# Designing a minibinder against a streptococcal hydrolase

Our target is a haloacid dehalogenase-like hydrolase from Streptococcus.

Target sequence: MYQLIAFDMDGTLLTSQKTIAKSSIAAIDRAHAAGKQVALSTGRSLSELGLYKKDLRGIRYAILASGALIYDLEAKCVLAKQTLPALAVDKVKAIAEAQDLMLVCMIDGQGYLQKSHFEDIANYYMEIYTELYDKTAILVDNIYDLLVKEREHFDKINIYHFTARDRDQSYETLLSEKITMIKA

Starting binder: MSKIKYYIVEFKDKSGKIESIIFEVNPIQLEPLIKLVQIVNGNPEVLSKKEITKEEFEEYKKNDVIPVKIS

Here is the predicted structure of the unmutated complex.
């Protein structure tokens, strides 16, 4: 069996400025040069890796969307996929209709975001991700219509609340579901 | 809340050969990494999963049990 090393992107490789440190790039290159299979583990979608393509050149495998997708970056194919249950998506829609929140919904590694929510991204405390979503997300007029239409096809849904109280209530409602929530 | 933990996972390949891999991972990363190990090694069957101590992990590693780690 192969020797495998996995790098956690958001908690280890990325700086506070959302760049990959030179020391992290060197560690990836050393592991690859040593003949190890190198993997990435991240909550990010497939499209969001495009911002780091050069820096990730030594990585073959990616565990994406917090485990919902396993991807071969060299062969450019999905190795494994697990979509959210349709019931979980229905719960997200019900919460989003009752609260002021921003959704980022992932289908096959592609992020979708409502245009009006992106224009007001600071209200959801996510302005540091403005460049990322501007470059990587598909903006739609109505995210709730997408939740209905693609109900069985989501890899991941990120939920960003206007208030901490609403986030805490949603967290308890969704605790048993495989849904990633970002706390403000 | 999540911290690094250590596991040993036993696999059985299609020929019936049994091999173990040790993991140094955040617990929420364990199952996706097991799946990746399976995919890249011909989908061996998972026979068992067991949390182990850091000391046991280092002893297995010294005895050439293949490690998977988060860095």
């Amino acid at each position: 069996m192969y020797q495998l090393i996995a790098f956690d992107m958001d908690g280890t490789l990325l700086t506070s400025q959302k760049t990959i440190a030179k020391s992290s790039i060197a560690a990836i290159d050393r592991a690859h040069a040593a003949g190890k299979q190198v993997a990435l583990s991240t909550g990010r979608s497939l499209s969001e890796l495009g911002l780091y393509k050069k820096d990730l050149r030594g990585i073959r495998y990616a565990i994406l969307a917090s485990g919902a997708l396993i991807y071969d970056l060299e062969a450019k194919c999905v190795l494994a996929k697990q979509t959210l249950p349709a019931l979980a998506v229905d719960k997200v829609k019900a919460i989003a209709e009752a609260q002021d929140l921003m959704l980022v919904c992932m289908i096959d590694g592609q992020g979708y975001l409502q245009k009006s929510h992106f224009e007001d991204i600071a209200n959801y405390y996510m302005e540091i991700y403005t460049e990322l979503y501007d470059k990587t997300a598909i903006l739609v007029d109505n995210i709730y219509d997408l939740l209905v239409k693609e109900r069985e096809h989501f890899d991941k849904i990120n939920i960003y609340h206007f208030t901490a109280r609403d986030r805490d209530q949603s967290y308890e409602t969704l605790l048993s579901e495989k849904i990633t929530m970002i706390k403000a | 809340m999540s911290k690094i933990k250590y596991y040993i996972v036993e696999f059985k390949d299609k020929s019936g050969k049994i091999e173990s891999i040790i993991f140094e991972v955040n617990p929420i990363q364990l199952e996706p990494l097991i799946k990746l190990v399976q995919i890249v090694n011909g989908n061996p069957e998972v026979l068992s999963k067991k949390e182990i101590t850091k000391e046991e992990f280092e002893e297995y590693k010294k005895n050439d049990v293949i490690p998977v780690k988060i860095s």

Every structure and outcome here is computed, by evaluating modelled interfaces, and none is measured.

## The first helix and its neighbours

We begin with three binder mutations: Glu19Asn, Pro32Ile and Asn41Lys. Glu19, on the second strand, and Asn41, on the first helix, touch target Met1. Pro32, on that same helix, rests against target Ile63 and Gly67.

The predicted effect is negative, so the starting design remains the parent. Ile32 adds a contact with target Ile70, but binder positions 19, 21 and 41 all let go of target Met1, which may outweigh the gain.

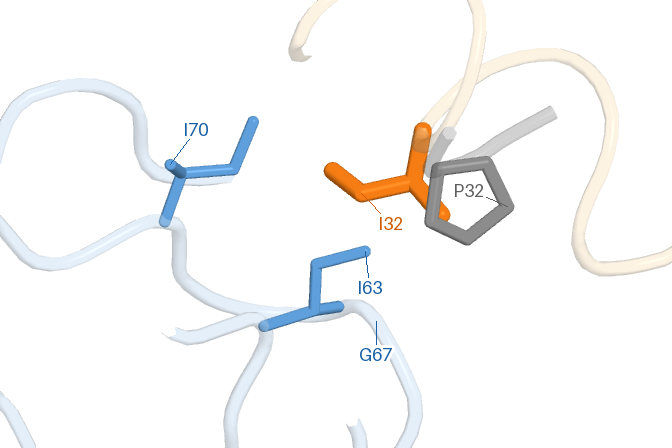
Pro32Ile beside target Ile63, Gly67 and Ile70, with the old side chain gray, the new one orange and target residues blue. These views use one predicted model apiece and draw its polar contacts as dashes; only those that persist from model to model count as bonds in the text.

Next come Gln29Lys, Ile66Tyr and Pro67Ile. Gln29, in the first helix, grazes target Asp8 and Ser41. Ile66, in a loop, touches target Met1 and Gln3, while Pro67, on the fourth strand, just reaches target Leu4.

Predicted affinity increases, and this candidate becomes the parent. Lys29 hydrogen-bonds to target Ser41, Tyr66 lies against target Gln3 and Leu4, and binder Ile67 and Lys69 form backbone hydrogen bonds with that leucine. Proline has no amide hydrogen to donate, so replacing it plausibly extends the strand pairing, although we cannot separate the three mutations.

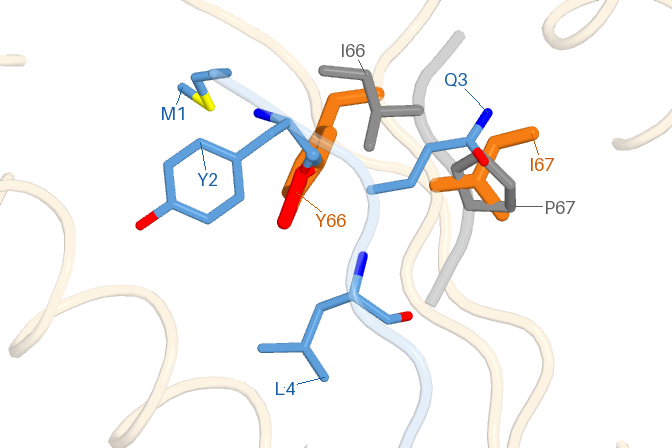
Ile66Tyr and Pro67Ile alongside target Met1, Tyr2, Gln3 and Leu4.

Now consider Glu19Gln, Leu33Ile and Ile39Trp. Glu19 has no lasting contact in this parent. On the helix, Leu33 meets target Ile63, and Ile39 meets target Ile70 and Leu79.

This candidate is far inferior by the score, and we keep the parent. The binder cannot be placed reliably, leaving no contacts to interpret. Tryptophan may be too bulky here, or isoleucine's branching may suit the helix poorly.

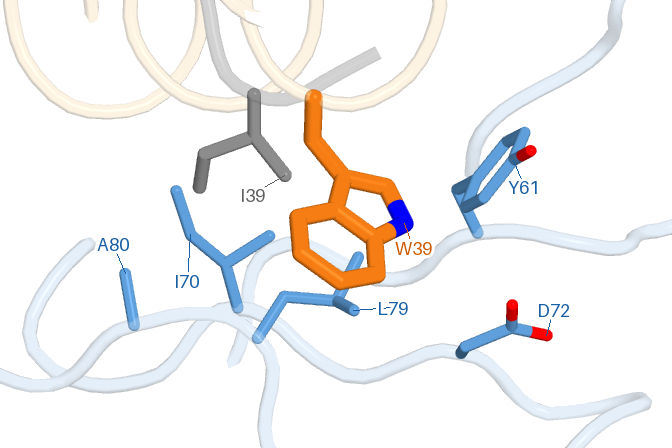
The Ile39Trp site, with target Tyr61, Ile70 and Leu79.

Then we have Asn41Arg alone, at a helix position that no longer holds on to the target.

The result is a better predicted binder, and we carry it forward. Arg41 finds no stable partner either, though binder Lys35 now reaches target Ala80. Arginine generally suits helices better than asparagine, so the benefit may be indirect; the contacts do not settle it.

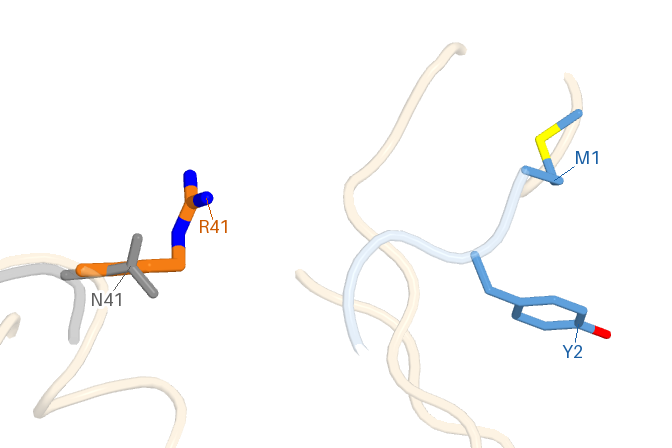
Asn41Arg, shown with target Met1 and Tyr2.

## The fourth strand and the helix face

Our next candidate combines Pro32Ile, Ile39Phe and Ser71His. Pro32 sits on target Ile63 and Gly67, and Ile39 on target Ile70 and Leu79. Ser71, ending the fourth strand, pairs with the backbone of target Ala6 and Asp8 and touches Phe7 between them.

Predicted affinity decreases sharply, so the parent stays. His71 preserves the serine's contacts, and Ile32 again reaches target Ile70. But Phe39 loses that same residue, and binder Leu36 leaves target Ile63. Larger side chains may be disturbing how the helix sits.

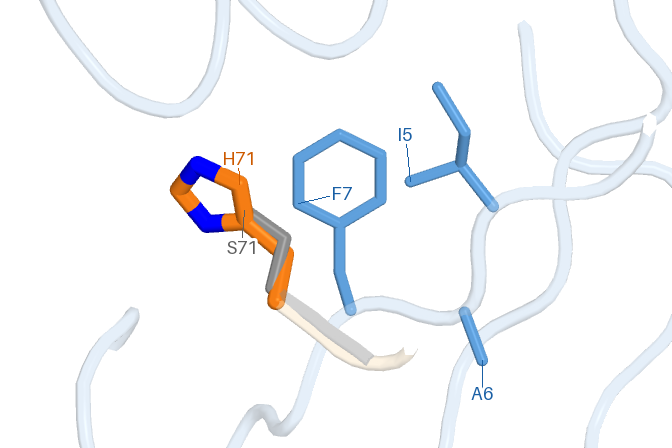
Ser71His beside target Ile5, Ala6 and Phe7.

What about Val68Tyr by itself? This fourth-strand valine leans on target Leu4.

The predicted effect is strongly negative, and we drop it. Tyr68 trades that contact for target Ile5, a backbone bond with target Ala6 and a hydrogen bond to target Lys36. Farther off, binder Lys29 swaps target Ser41 for a salt bridge with target Asp8, and binder Ser71 leaves target Phe7. The ring seems to force a shift in pose that the new bonds cannot repay.

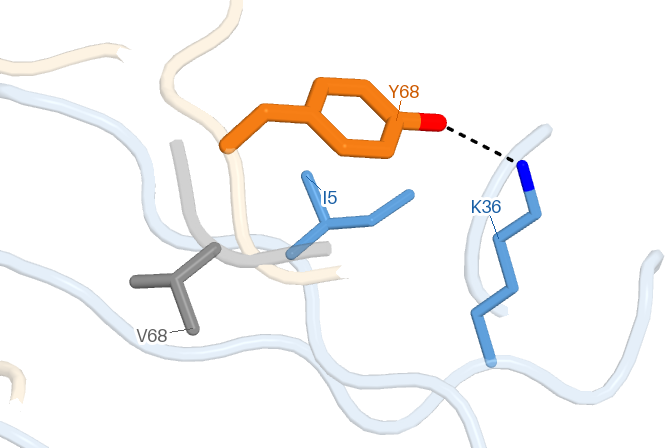
Val68Tyr with target Ile5 and Lys36, the old binder overlaid on the new pose.

Take Leu36Phe, Val68Phe and Lys69Glu together. Leu36, on the helix, nestles among target Leu4, Tyr61 and Ile63, and Val68 shares that Leu4. Lys69 lies against target Tyr2 and pairs with the backbone of target Leu4 and Ala6.

We get a much poorer predicted binder and retain the parent. No trustworthy arrangement emerges, so we can only suspect that the rings crowd target Leu4, or that the charge reversal is costly.

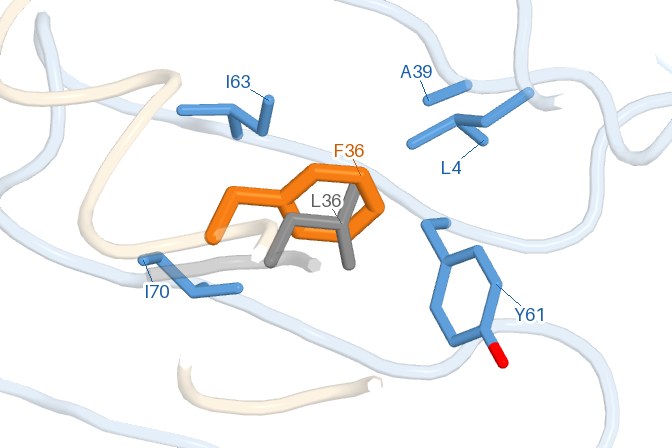
The Leu36Phe site, with target Leu4, Tyr61 and Ile63.

## Around target Ser41 and the amino terminus

Here we try Lys29Tyr, Lys35Glu and Ile67Leu. Lys29 hydrogen-bonds to target Ser41, and Lys35 touches target Ile70 and Ala80. Ile67 covers target Met1 and Tyr2 while pairing with the backbone of target Gln3 and Leu4.

By the score this is greatly inferior, and the parent stands. Tyr29 settles against target Ser41, Thr42, Ile63 and Ser66, and bonds to the backbone of target Thr42 and Gly43. Yet Leu67 disengages, Glu35 loses target Ala80, and binder Ser71 loses its bond to target Asp8. Fraying at both ends of the strand probably outweighs the tyrosine's gains.

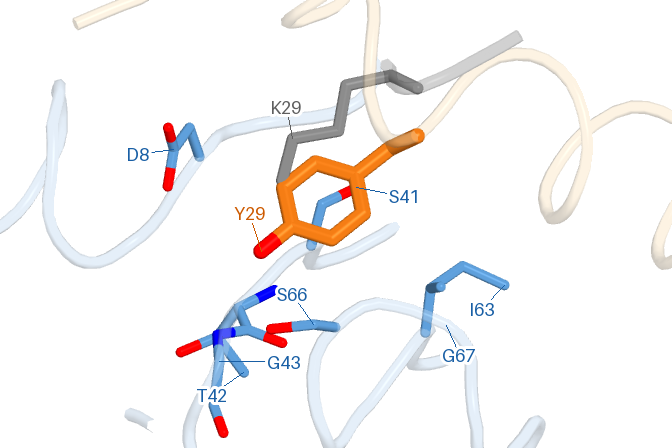
Lys29Tyr among target Ser41, Thr42, Gly43, Ile63 and Ser66.

Another candidate brings Lys29Thr, Leu33Glu and Lys69Ala. In the parent, these positions supply, respectively, the bond to target Ser41, contact with target Ile63, and strand pairing beside target Tyr2.

Predicted affinity decreases steeply, and none is kept. Thr29 and Glu33 only skim the target, while Ala69 retains just its backbone bond with target Leu4. A charge facing hydrophobic surface is a likely cost, but all three positions lose contact.

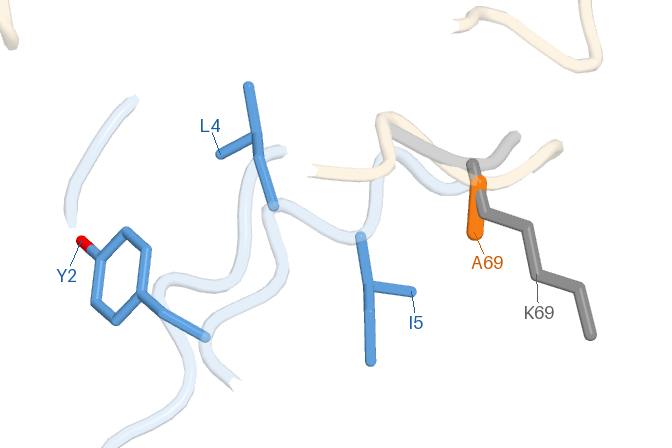
Lys69Ala with target Tyr2, Leu4 and Ile5.

Now we isolate Tyr66Thr, replacing the loop residue that lies over target Gln3 and Leu4.

This is a poorer predicted binder, so tyrosine stays. Thr66 touches target Tyr2 instead, and binder Asp64 and Ile67 gain hydrogen bonds to the backbone of target Met1 and Tyr2, respectively. Tyrosine's advantage may be its reach to target Leu4, which the original isoleucine also lacks.

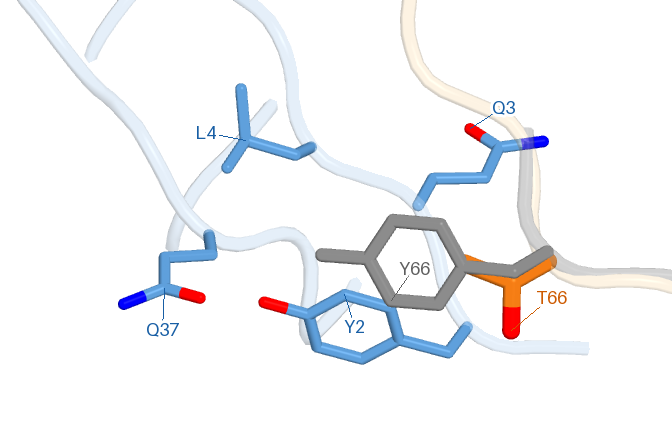
Tyr66Thr near target Tyr2, Gln3, Leu4 and Gln37.

We turn to Lys29Leu, Phe57Arg and Ser71Thr. Lys29 bonds to target Ser41, Phe57 on the second helix brushes target Tyr2, and Ser71 adds contact with target Phe7 to its backbone pairing.

The predicted effect is negative, leaving the parent unchanged. Leucine's side chain cannot form the hydrogen bond, Arg57 has no steady partner, and Thr71 stays paired but loses target Phe7. Any of these could contribute.

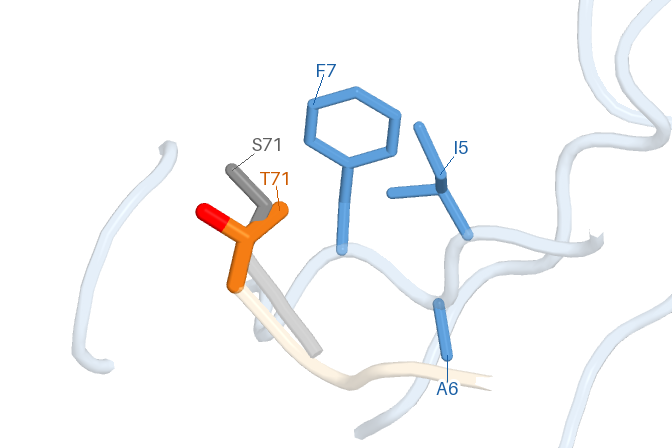
Ser71Thr next to target Ile5, Ala6 and Phe7.

## Across the target's sheet

Consider Val9Ser, Lys35Arg and Ile70Leu. Val9, on the first strand, makes no persistent target contact. Lys35 touches target Ile70 and Ala80, and the binder's own Ile70, on the fourth strand, touches target Ala6.

This candidate is superior by the score and becomes the parent. Leu70 reaches target Asp8 as well as Ala6, Arg35 keeps only target Ile70, and Ser9 stays out of the interface. Leucine's shape may fit better, though no variant tests it alone.

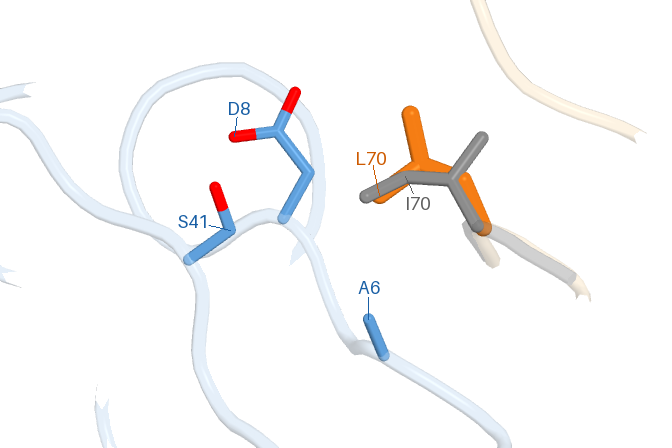
Binder Ile70Leu with target Ala6, Asp8 and Ser41.

Next is Leu36His, changing only the helix residue seated among target Leu4, Tyr61 and Ile63.

Predicted affinity decreases greatly, and we keep leucine. Notice that histidine touches the same residues, although binder Pro32 loses target Ile63, and binder Glu24 and Ile67 lose target Tyr2. The likely problem is a flat, polar ring in a hydrophobic site: having the same neighbours need not mean suiting them.

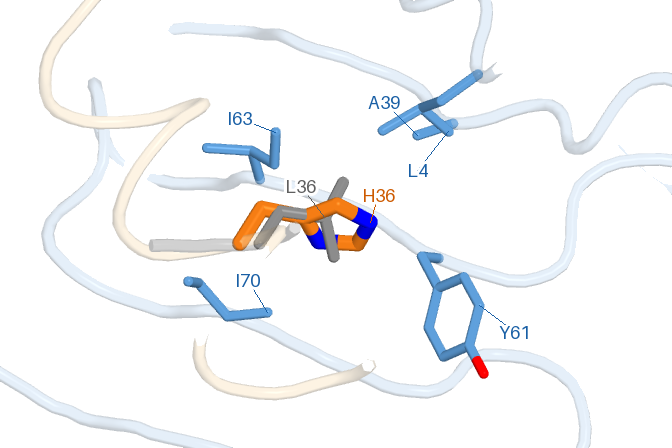
Leu36His among target Leu4, Tyr61 and Ile63.

We move to Leu33Trp, Lys69Ala and Leu70Phe. Leu33 now touches target Ala6 and Ile63. Lys69 still meets target Tyr2 and pairs with target Leu4 and Ala6, while Leu70 rests on target Ala6 and Asp8.

The candidate is a far poorer predicted binder and is set aside. Trp33 extends to target Ala39 and Ser41, but Ala69 and Phe70 hardly reach the target, and binder Ile67 loses its bonding to target Gln3. The added bulk may pry the strands apart, and removing the lysine may loosen them further.

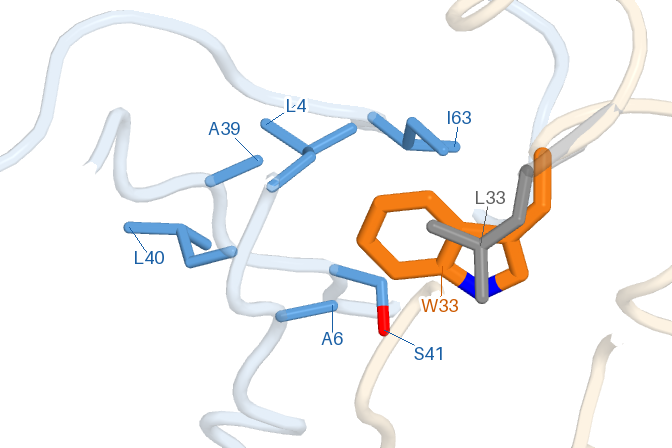
Leu33Trp beside target Ala6, Ala39, Ser41 and Ile63.

Now take Lys29Asn, Leu36Ile and Lys69Asn. The parent residues engage target Ser41, the hydrophobic patch around target Tyr61, and the target's amino-terminal stretch, respectively.

The predicted effect is large and negative, so the parent holds. Both asparagines preserve the hydrogen bonds, but Asn69 and binder Glu24 lose target Tyr2. Ile36 gains target Ile70, while binder Ile39 loses it and binder Pro32 leaves target Gly67. Altered branching may unseat the helix, though the lost tyrosine contacts could matter as much.

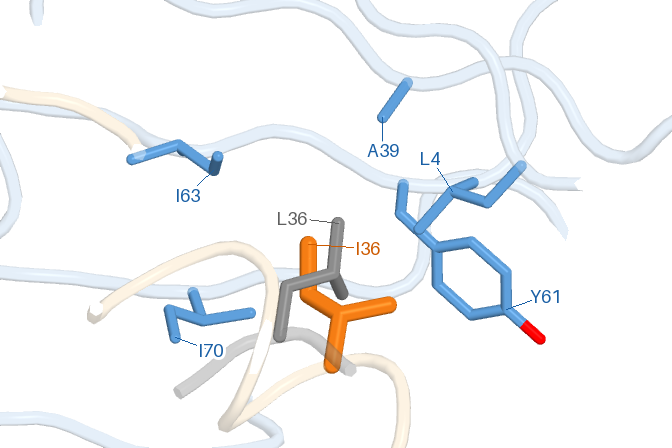
Leu36Ile with target Leu4, Tyr61, Ile63 and Ile70.

## The whole interface

Our best design carries Val9Ser, Gln29Lys, Lys35Arg, Asn41Arg, Ile66Tyr, Pro67Ile and Ile70Leu. It is far superior to the start by the score, and its interface is modelled with confidence.

Final binder: MSKIKYYISEFKDKSGKIESIIFEVNPIKLEPLIRLVQIVRGNPEVLSKKEITKEEFEEYKKNDVYIVKLS

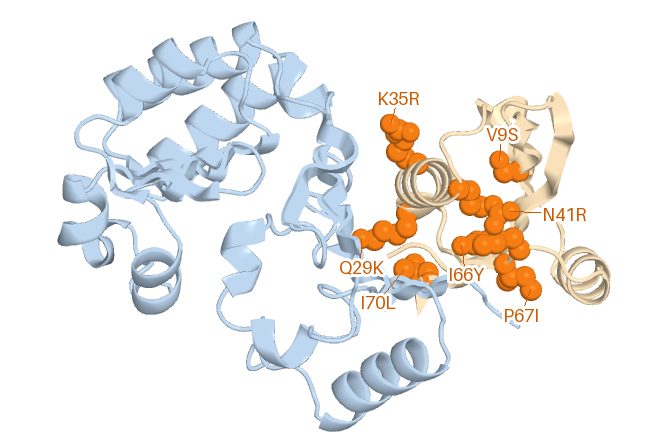
The final complex, with the target pale blue, the binder pale orange and side chains that differ from the start as orange spheres.

So what does this target want? The predictions favor a binder strand, positions 67 to 71, paired with the backbone of target Gln3, Leu4, Ala6 and Asp8. The preferred version has isoleucine rather than proline at 67, compact valine at 68, a long lysine at 69 against target Tyr2, then leucine and serine. Just before it, Tyr66 reaches target Leu4.

They also favor a helix laying Pro32, Leu33, Leu36, Ile39 and Val40 across the target's hydrophobic sheet, with Lys29 bonding to target Ser41 and arginine at 41.

They argue against tyrosine at 68, histidine at 36 and threonine at 66, each tested alone. Less directly, they discourage large rings on the helix face and a charge at 33. Above all, they disfavor gaining contacts in one place at the expense of strand pairing or the seating of the helix.